# A nanobody against a bacterial carrier domain-containing protein

Target, a bacterial carrier domain-containing protein: MTKDDVFAAVKEVILDTLPDLDASLVTPERSLSELGANSVDRAEIVVSSMAALRVKASALELREAKNIGGLVDILHGKTEVRA

Starting nanobody, numbered sequentially along the chain: QVQLVESGGGLVQAGGSLRLSCAVSGRTPSILSMGWFRQAPGKEREFVATIFPIIDLPLYADSVKGRFTISRDTAKNMVFLQMNSLKIEDTALYYCAVLLPPGGGARFRSGKYKYWGQGTQVTVSS

The predicted pose of the binder on its target:
Amino acid sequence: MTKDDVFAAVKEVILDTLPDLDASLVTPERSLSELGANSVDRAEIVVSSMAALRVKASALELREAKNIGGLVDILHGKTEVRA
Amino acid sequence: QVQLVESGGGLVQAGGSLRLSCAVSGRTPSILSMGWFRQAPGKEREFVATIFPIIDLPLYADSVKGRFTISRDTAKNMVFLQMNSLKIEDTALYYCAVLLPPGGGARFRSGKYKYWGQGTQVTVSS
Repeated sequence: MTKDDVFAAVKEVILDTLPDLDASLVTPERSLSELGANSVDRAEIVVSSMAALRVKASALELREAKNIGGLVDILHGKTEVRA
Repeated sequence: QVQLVESGGGLVQAGGSLRLSCAVSGRTPSILSMGWFRQAPGKEREFVATIFPIIDLPLYADSVKGRFTISRDTAKNMVFLQMNSLKIEDTALYYCAVLLPPGGGARFRSGKYKYWGQGTQVTVSS
């Protein structure tokens, strides 16, 4: 999968989890907390994104993500090595 | 065809403890989270605690942090809620719920748990 494909999948999960969110606000530079995600929302977004992409990442790896772009980078890397 | 059965509710004095159990049975796809919600009379249903098994992450509502502990038994497909230092305000019908992975329908909804138990009543008296 391309990084753009991964970003699109993650964006769909974010919008499903935060349905009142303006889609234009979902950018790689923003964090989930800046978009109004509480800790449950953030965990749901991360776990749902892993399920949608059929990848696994550890909690430690996922804590390294500072923003949506960082999350996408981690998950994209997992799509490239899951074979 | 997931079935959830809660147990462990009852009447308890303030300051006391109860342990709620939820057995998950039926045809169970992978579960994204397992959680507890509660509803007091005349109030909206509120989040209490959830656990995301893939990342082993328990999360709690602020009102119960430090008093309630969620845990699971993976082998028995059960989730538990240990409730300590109970307050009158904890009186509610407590529901177990599960969030399932995408299955091709309306999925990835915040607060949209697909399967719910019947509830178990917790009543805290002074």

All structures and binding effects described here were computed, not measured.

## The loops around target V40 and V47

After I54A, P101L and K114V, the binder was predicted to hold the target more tightly than the starting design did. In CDR2, I54 had only grazed target V47 and M50, whereas the smaller alanine settled against V47. In CDR3, leucine at 101 turned a marginal contact with target A51 into nonpolar packing. Position 114 made no lasting contact either way. No substitution could be credited alone, and all three were carried forward.

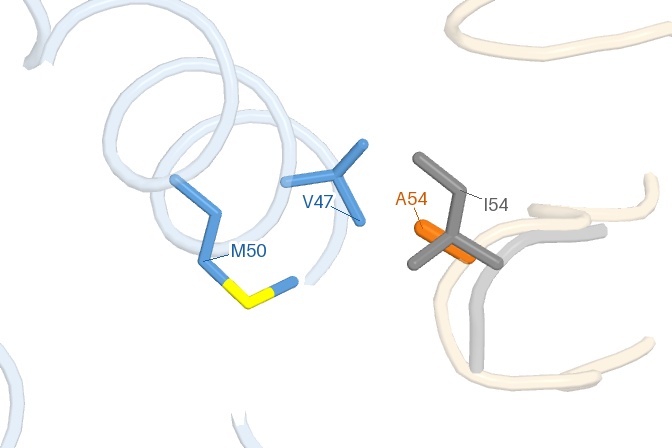
I54A beside target V47 and M50, with the old side chain in gray, the new one in orange and target residues in blue. In every panel, a dashed line is a polar contact in that particular model; only those that persist from model to model count as bonds in the text.

The T28I variant was expected to bind about as well as the best design so far. Neither side chain at this CDR1 position engaged the target, and packing against target E44 merely passed from binder L99 to L32. The substitution was not kept.

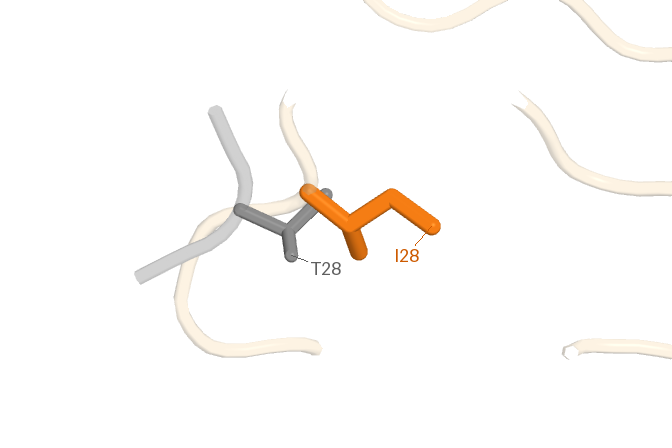
T28I, with no target residue near enough to draw.

The modelled complex with I55F, L101Y and K112H was far weaker than that of the best design so far. Binder I55 had rested on target V47 and L101 on target A51, while K112 had no steady partner. The variant could not be placed reliably and was dropped. Aromatic rings may have been too bulky for these sites, though neither was tested alone.

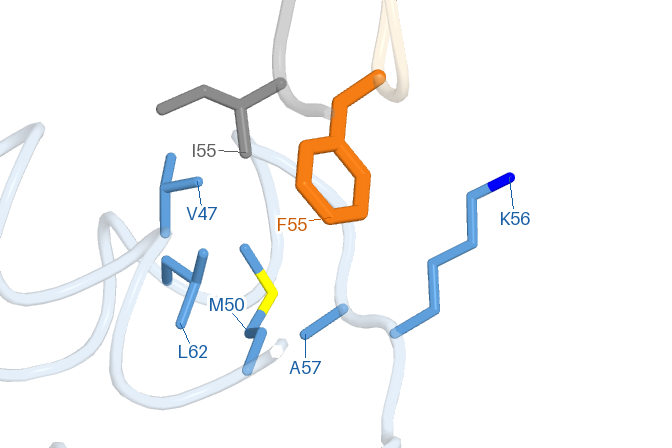
I55F among target V47, M50, K56, A57 and L62.

Together, A54G and L59V made the nanobody a much poorer predicted binder. A54 had lain against target V47, and L59 against target S39 and V40. Both substitutions trimmed nonpolar side chains, and glycine may also have loosened CDR2. No dependable binding geometry emerged, and the pair was discarded.

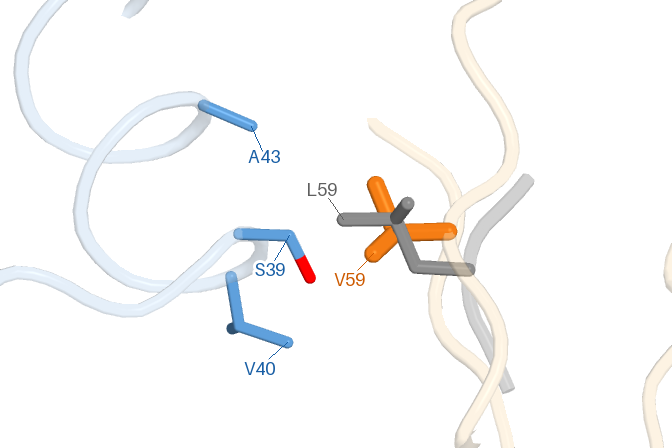
L59V beside target S39, V40 and A43.

Modelling A54T with L59M suggested poorer binding. Methionine kept the contacts with target S39 and V40 and also reached A43, but threonine only brushed target V47, where alanine had packed. A polar, branched side chain at 54 may have cost more than the longer reach at 59 returned, although methionine could share the blame. Neither was retained.

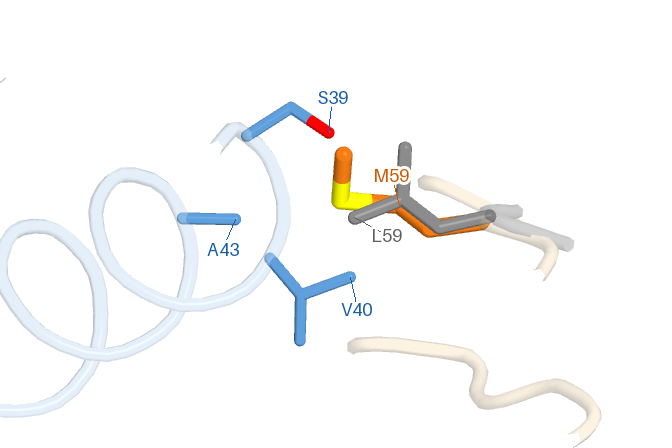
L59M beside target S39, V40 and A43.

## The helical face at target A43, E44 and V47

With L32R, predicted binding fell sharply. L32 in CDR1 had covered target V47, and the arginine variant had no reliable placement. Target E44 lay nearby as a possible charge partner, but replacing a hydrophobic contact with a long, charged side chain probably outweighed any attraction. Leucine stayed.

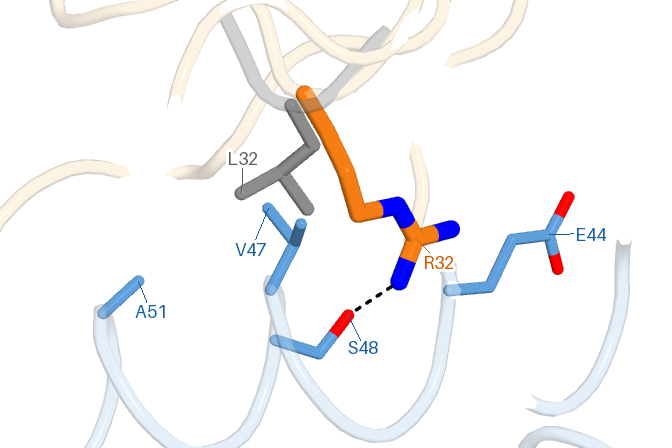
L32R near target E44, V47, S48 and A51.

After L32M, F52I and L59V, the binder was predicted to hold on far more loosely than the best design so far. All three original residues had made packing contacts: L32 with target V47, F52 with target A43, E44 and V47, and L59 with target S39 and V40. The new contacts could not be established. Losing the broad ring at 52 was one plausible cause, and the set was rejected.

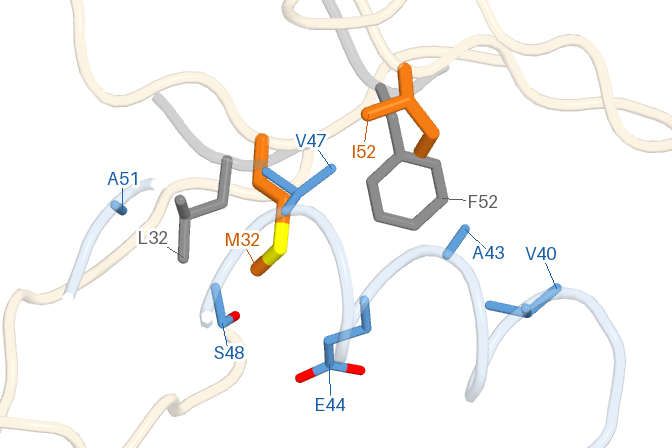
F52I and L32M facing target V40, A43, E44, V47, S48 and A51.

The L57G variant was also computed to bind much worse, and it was set aside. Binder L57 had only skimmed target A43, yet without it no trustworthy complex was found. That contact did not explain so large a loss; the leucine may have supported the shape of CDR2, which a flexible glycine would do poorly.

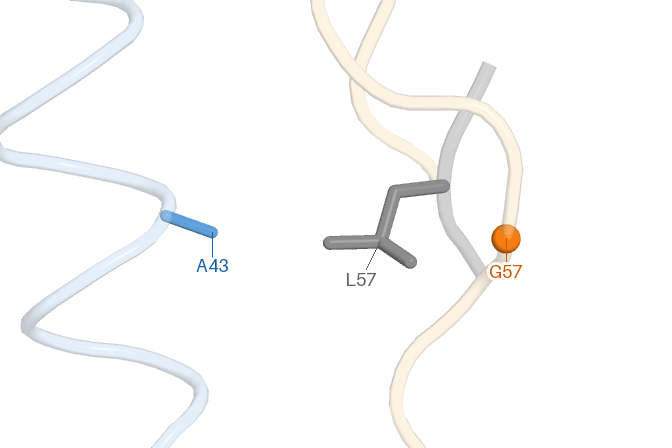
L57G near target A43, with the variant laid onto the earlier design's pose.

The predicted complex with F52I and F108H was much less tight than that of the best design so far. Binder F52 had spanned target A43, E44 and V47, while F108 had lightly touched target D16. The variant's position was uncertain, and it was not kept. Both variants containing F52I fared badly, consistent with a need for a flat aromatic surface across this helix, though the substitution was never isolated.

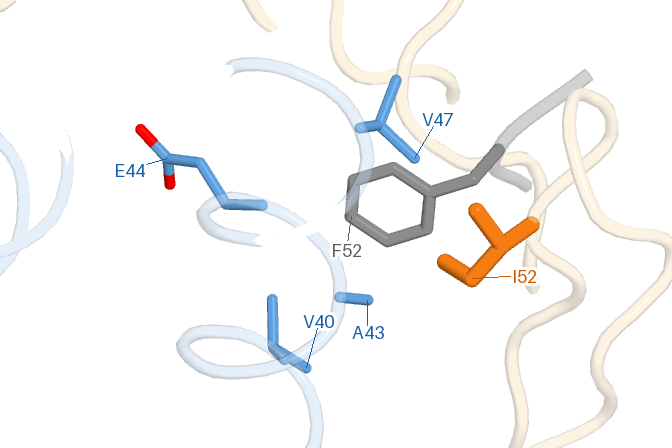
F52I over target V40, A43, E44 and V47.

Combining L32I, L99W and F108D made the nanobody bind worse in the model. I32 still met target V47 and W99 still met target E44, but D108 lost the faint contact with target D16. Repulsion between the aspartates was a reasonable guess, as was a poorer fit of the reshaped side chains. None went forward.

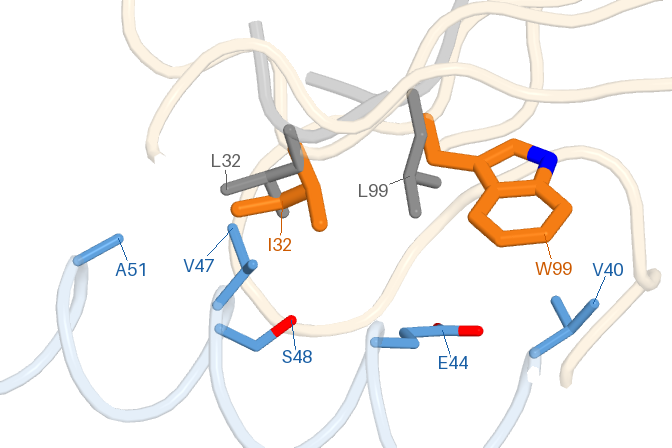
L32I and L99W near target V40, E44, V47, S48 and A51.

Evaluating I55V suggested poorer binding. Isoleucine had sat firmly on target V47, whereas valine made only glancing contacts with target V47, M50, A57 and L62. New packing of binder K112 on target E44 did not make up the difference. Isoleucine's extra carbon appeared to supply the necessary reach, so I55 remained.

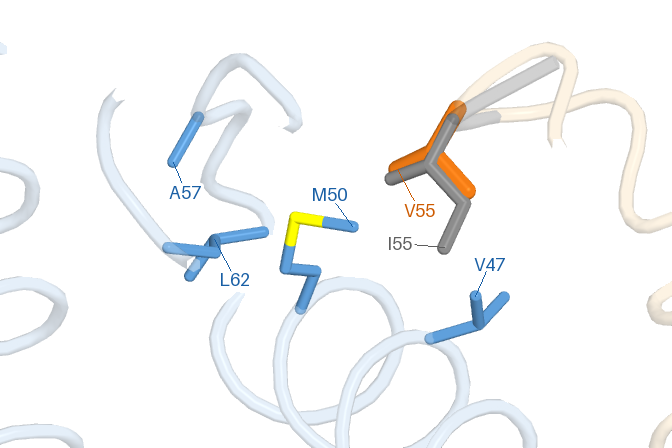
I55V among target V47, M50, A57 and L62.

## CDR3, CDR1 and the target's S48 to A52 stretch

With S30N, P102I and R107P, predicted binding went up. None of these positions held a steady target contact before or after, although binder L32 gained packing on target S48. Removing one CDR3 proline and adding another may have changed the loop's preferred shape, but the contacts left the cause open. All three joined the best design so far.

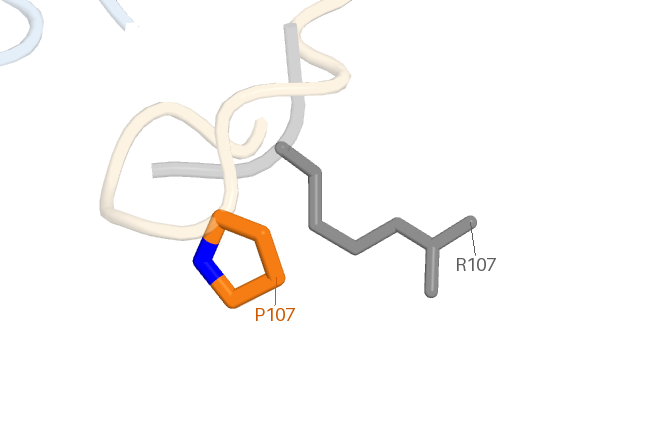
R107P, with the old binder laid onto the new pose and no target residue near enough to draw.

After S110V, the binder was expected to grip more tightly than the best design so far. Serine had made no lasting contact, while valine packed against target A51 and A52, whose methyl groups suit a compact hydrophobic partner. Nearby contacts rearranged: binder L101 gained target S48, L32 shifted from target S48 to E44, L59 gained target S39, and L99 lost its packing on target E44. This single substitution accounted for the improvement and was kept.

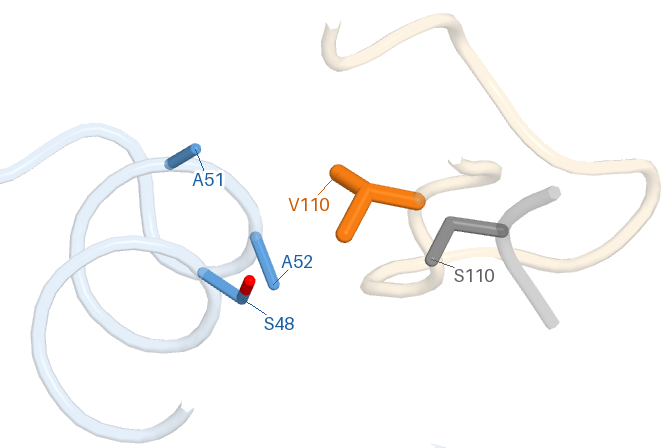
S110V beside target S48, A51 and A52.

The N30Y variant was predicted to bind worse. Tyrosine packed against target A51, which asparagine had only grazed, but binder V110 lost its own packing there. Binder L101 also lost target S48, and packing on target E44 returned from L32 to L99. The large ring seemed to compete with CDR3 for surface that was already covered, so N30 stayed.

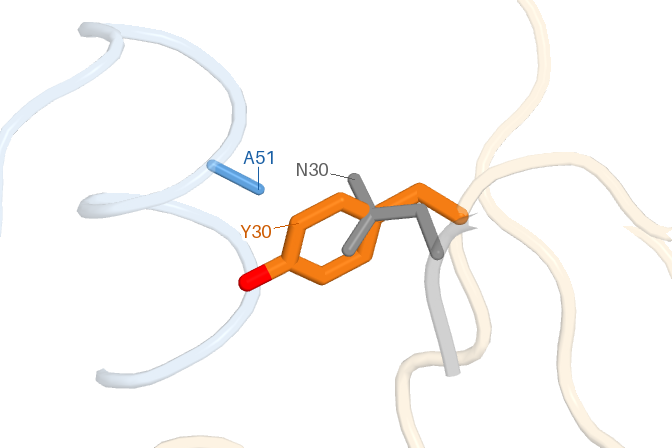
N30Y beside target A51.

The computed complex with S33N, L99T and G111S was far weaker than that of the best design so far. Binder S33 and G111 had no regular target partners, and L99 was by then only brushing target E44. The variant gave no credible arrangement and was dropped. The old contacts did not explain the loss; disturbed packing within the binder was one possibility.

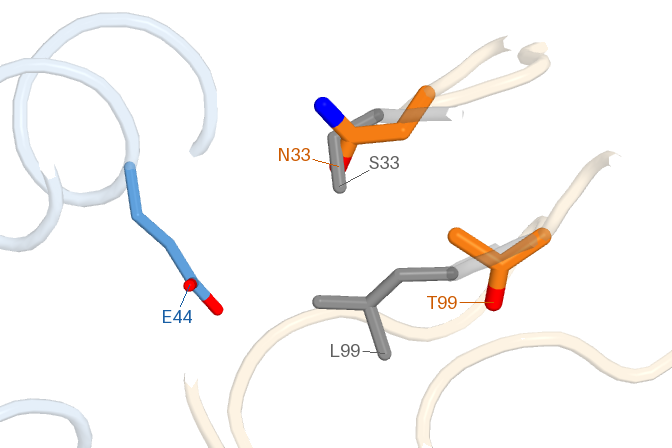
L99T and S33N near target E44.

G103P and A106G together made the nanobody a better predicted binder. Neither CDR3 position contacted the target steadily before or after, so the effect was presumably indirect. Proline restricts the backbone and glycine frees it, and redistributing that flexibility may have favored the bound loop shape. Both were carried forward.

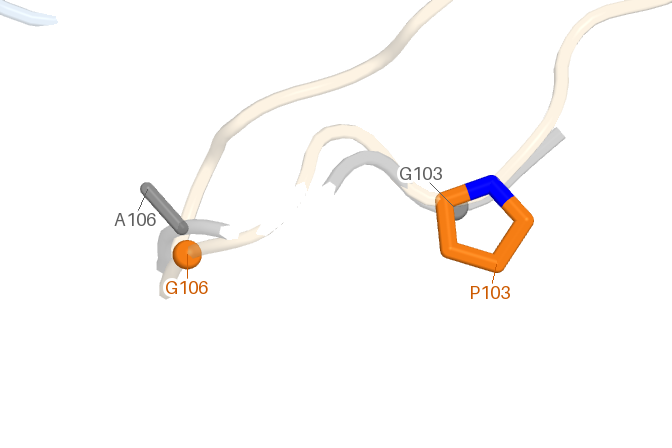
G103P and A106G, with no target residue near enough to draw.

Modelling R109S suggested essentially unchanged binding. Arginine had skimmed target E12 and A52, whereas serine formed a hydrogen bond to E12. The backbone of binder P107 also gained a hydrogen bond to target R54, but F108 lost its packing on target A52. The polar gains and nonpolar loss may have cancelled, and R109 was retained.

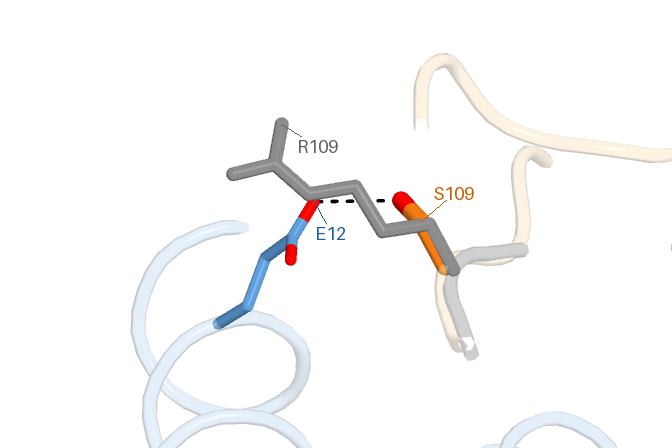
R109S beside target E12.

## The assembled interface

The best design overall was: QVQLVESGGGLVQAGGSLRLSCAVSGRTPNILSMGWFRQAPGKEREFVATIFPAIDLPLYADSVKGRFTISRDTAKNMVFLQMNSLKIEDTALYYCAVLLLIPGGGPFRVGKYVYWGQGTQVTVSS

It carried S30N, I54A, P101L, P102I, G103P, A106G, R107P, S110V and K114V. Its predicted binding was far better than that of the starting design, and its interface was modelled with confidence.

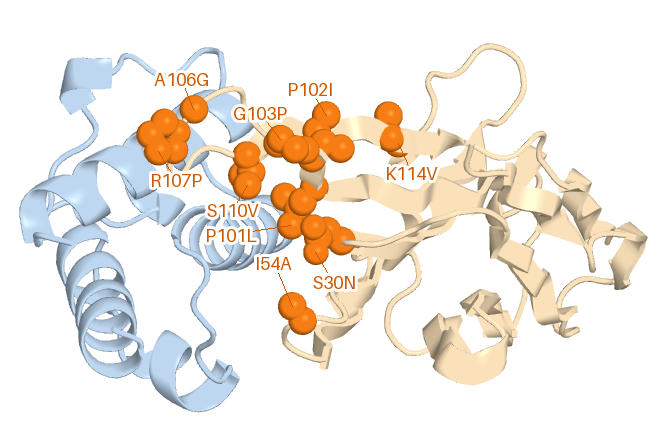
The whole final complex, with the target in pale blue, the binder in pale orange and side chains that differ from the start as orange spheres.

The predictions favored a largely hydrophobic cover over the target helix from S39 to A52. At its center, binder F52 lay across target V40, A43, E44 and V47. Binder F47, T50 and L59 gathered around target V40, while L32 and I55 covered target V47. The preferred side chains were an aromatic at 52, leucine at 32 and 59, isoleucine at 55 and alanine at 54, with single substitutions supporting the choices at 32 and 55.

Farther along, the models favored nonpolar CDR3 residues: L101 on target S48, F108 on target M1 and A52, and, most clearly, a compact valine at 110 on target S48, A51 and A52. Binder K112 supplied the polar complement, a salt bridge with target E44 and a hydrogen bond to target T17. Variants that moved prolines and glycines at noncontacting CDR3 positions also improved predicted binding.

The predictions argued against arginine at binder position 32, a shorter side chain at 55, glycine at 57 and a bulky ring at 30. Less directly, they discouraged replacing F52, L59 or L99. Added hydrogen bonds at the rim brought no predicted benefit when nonpolar packing was lost in exchange.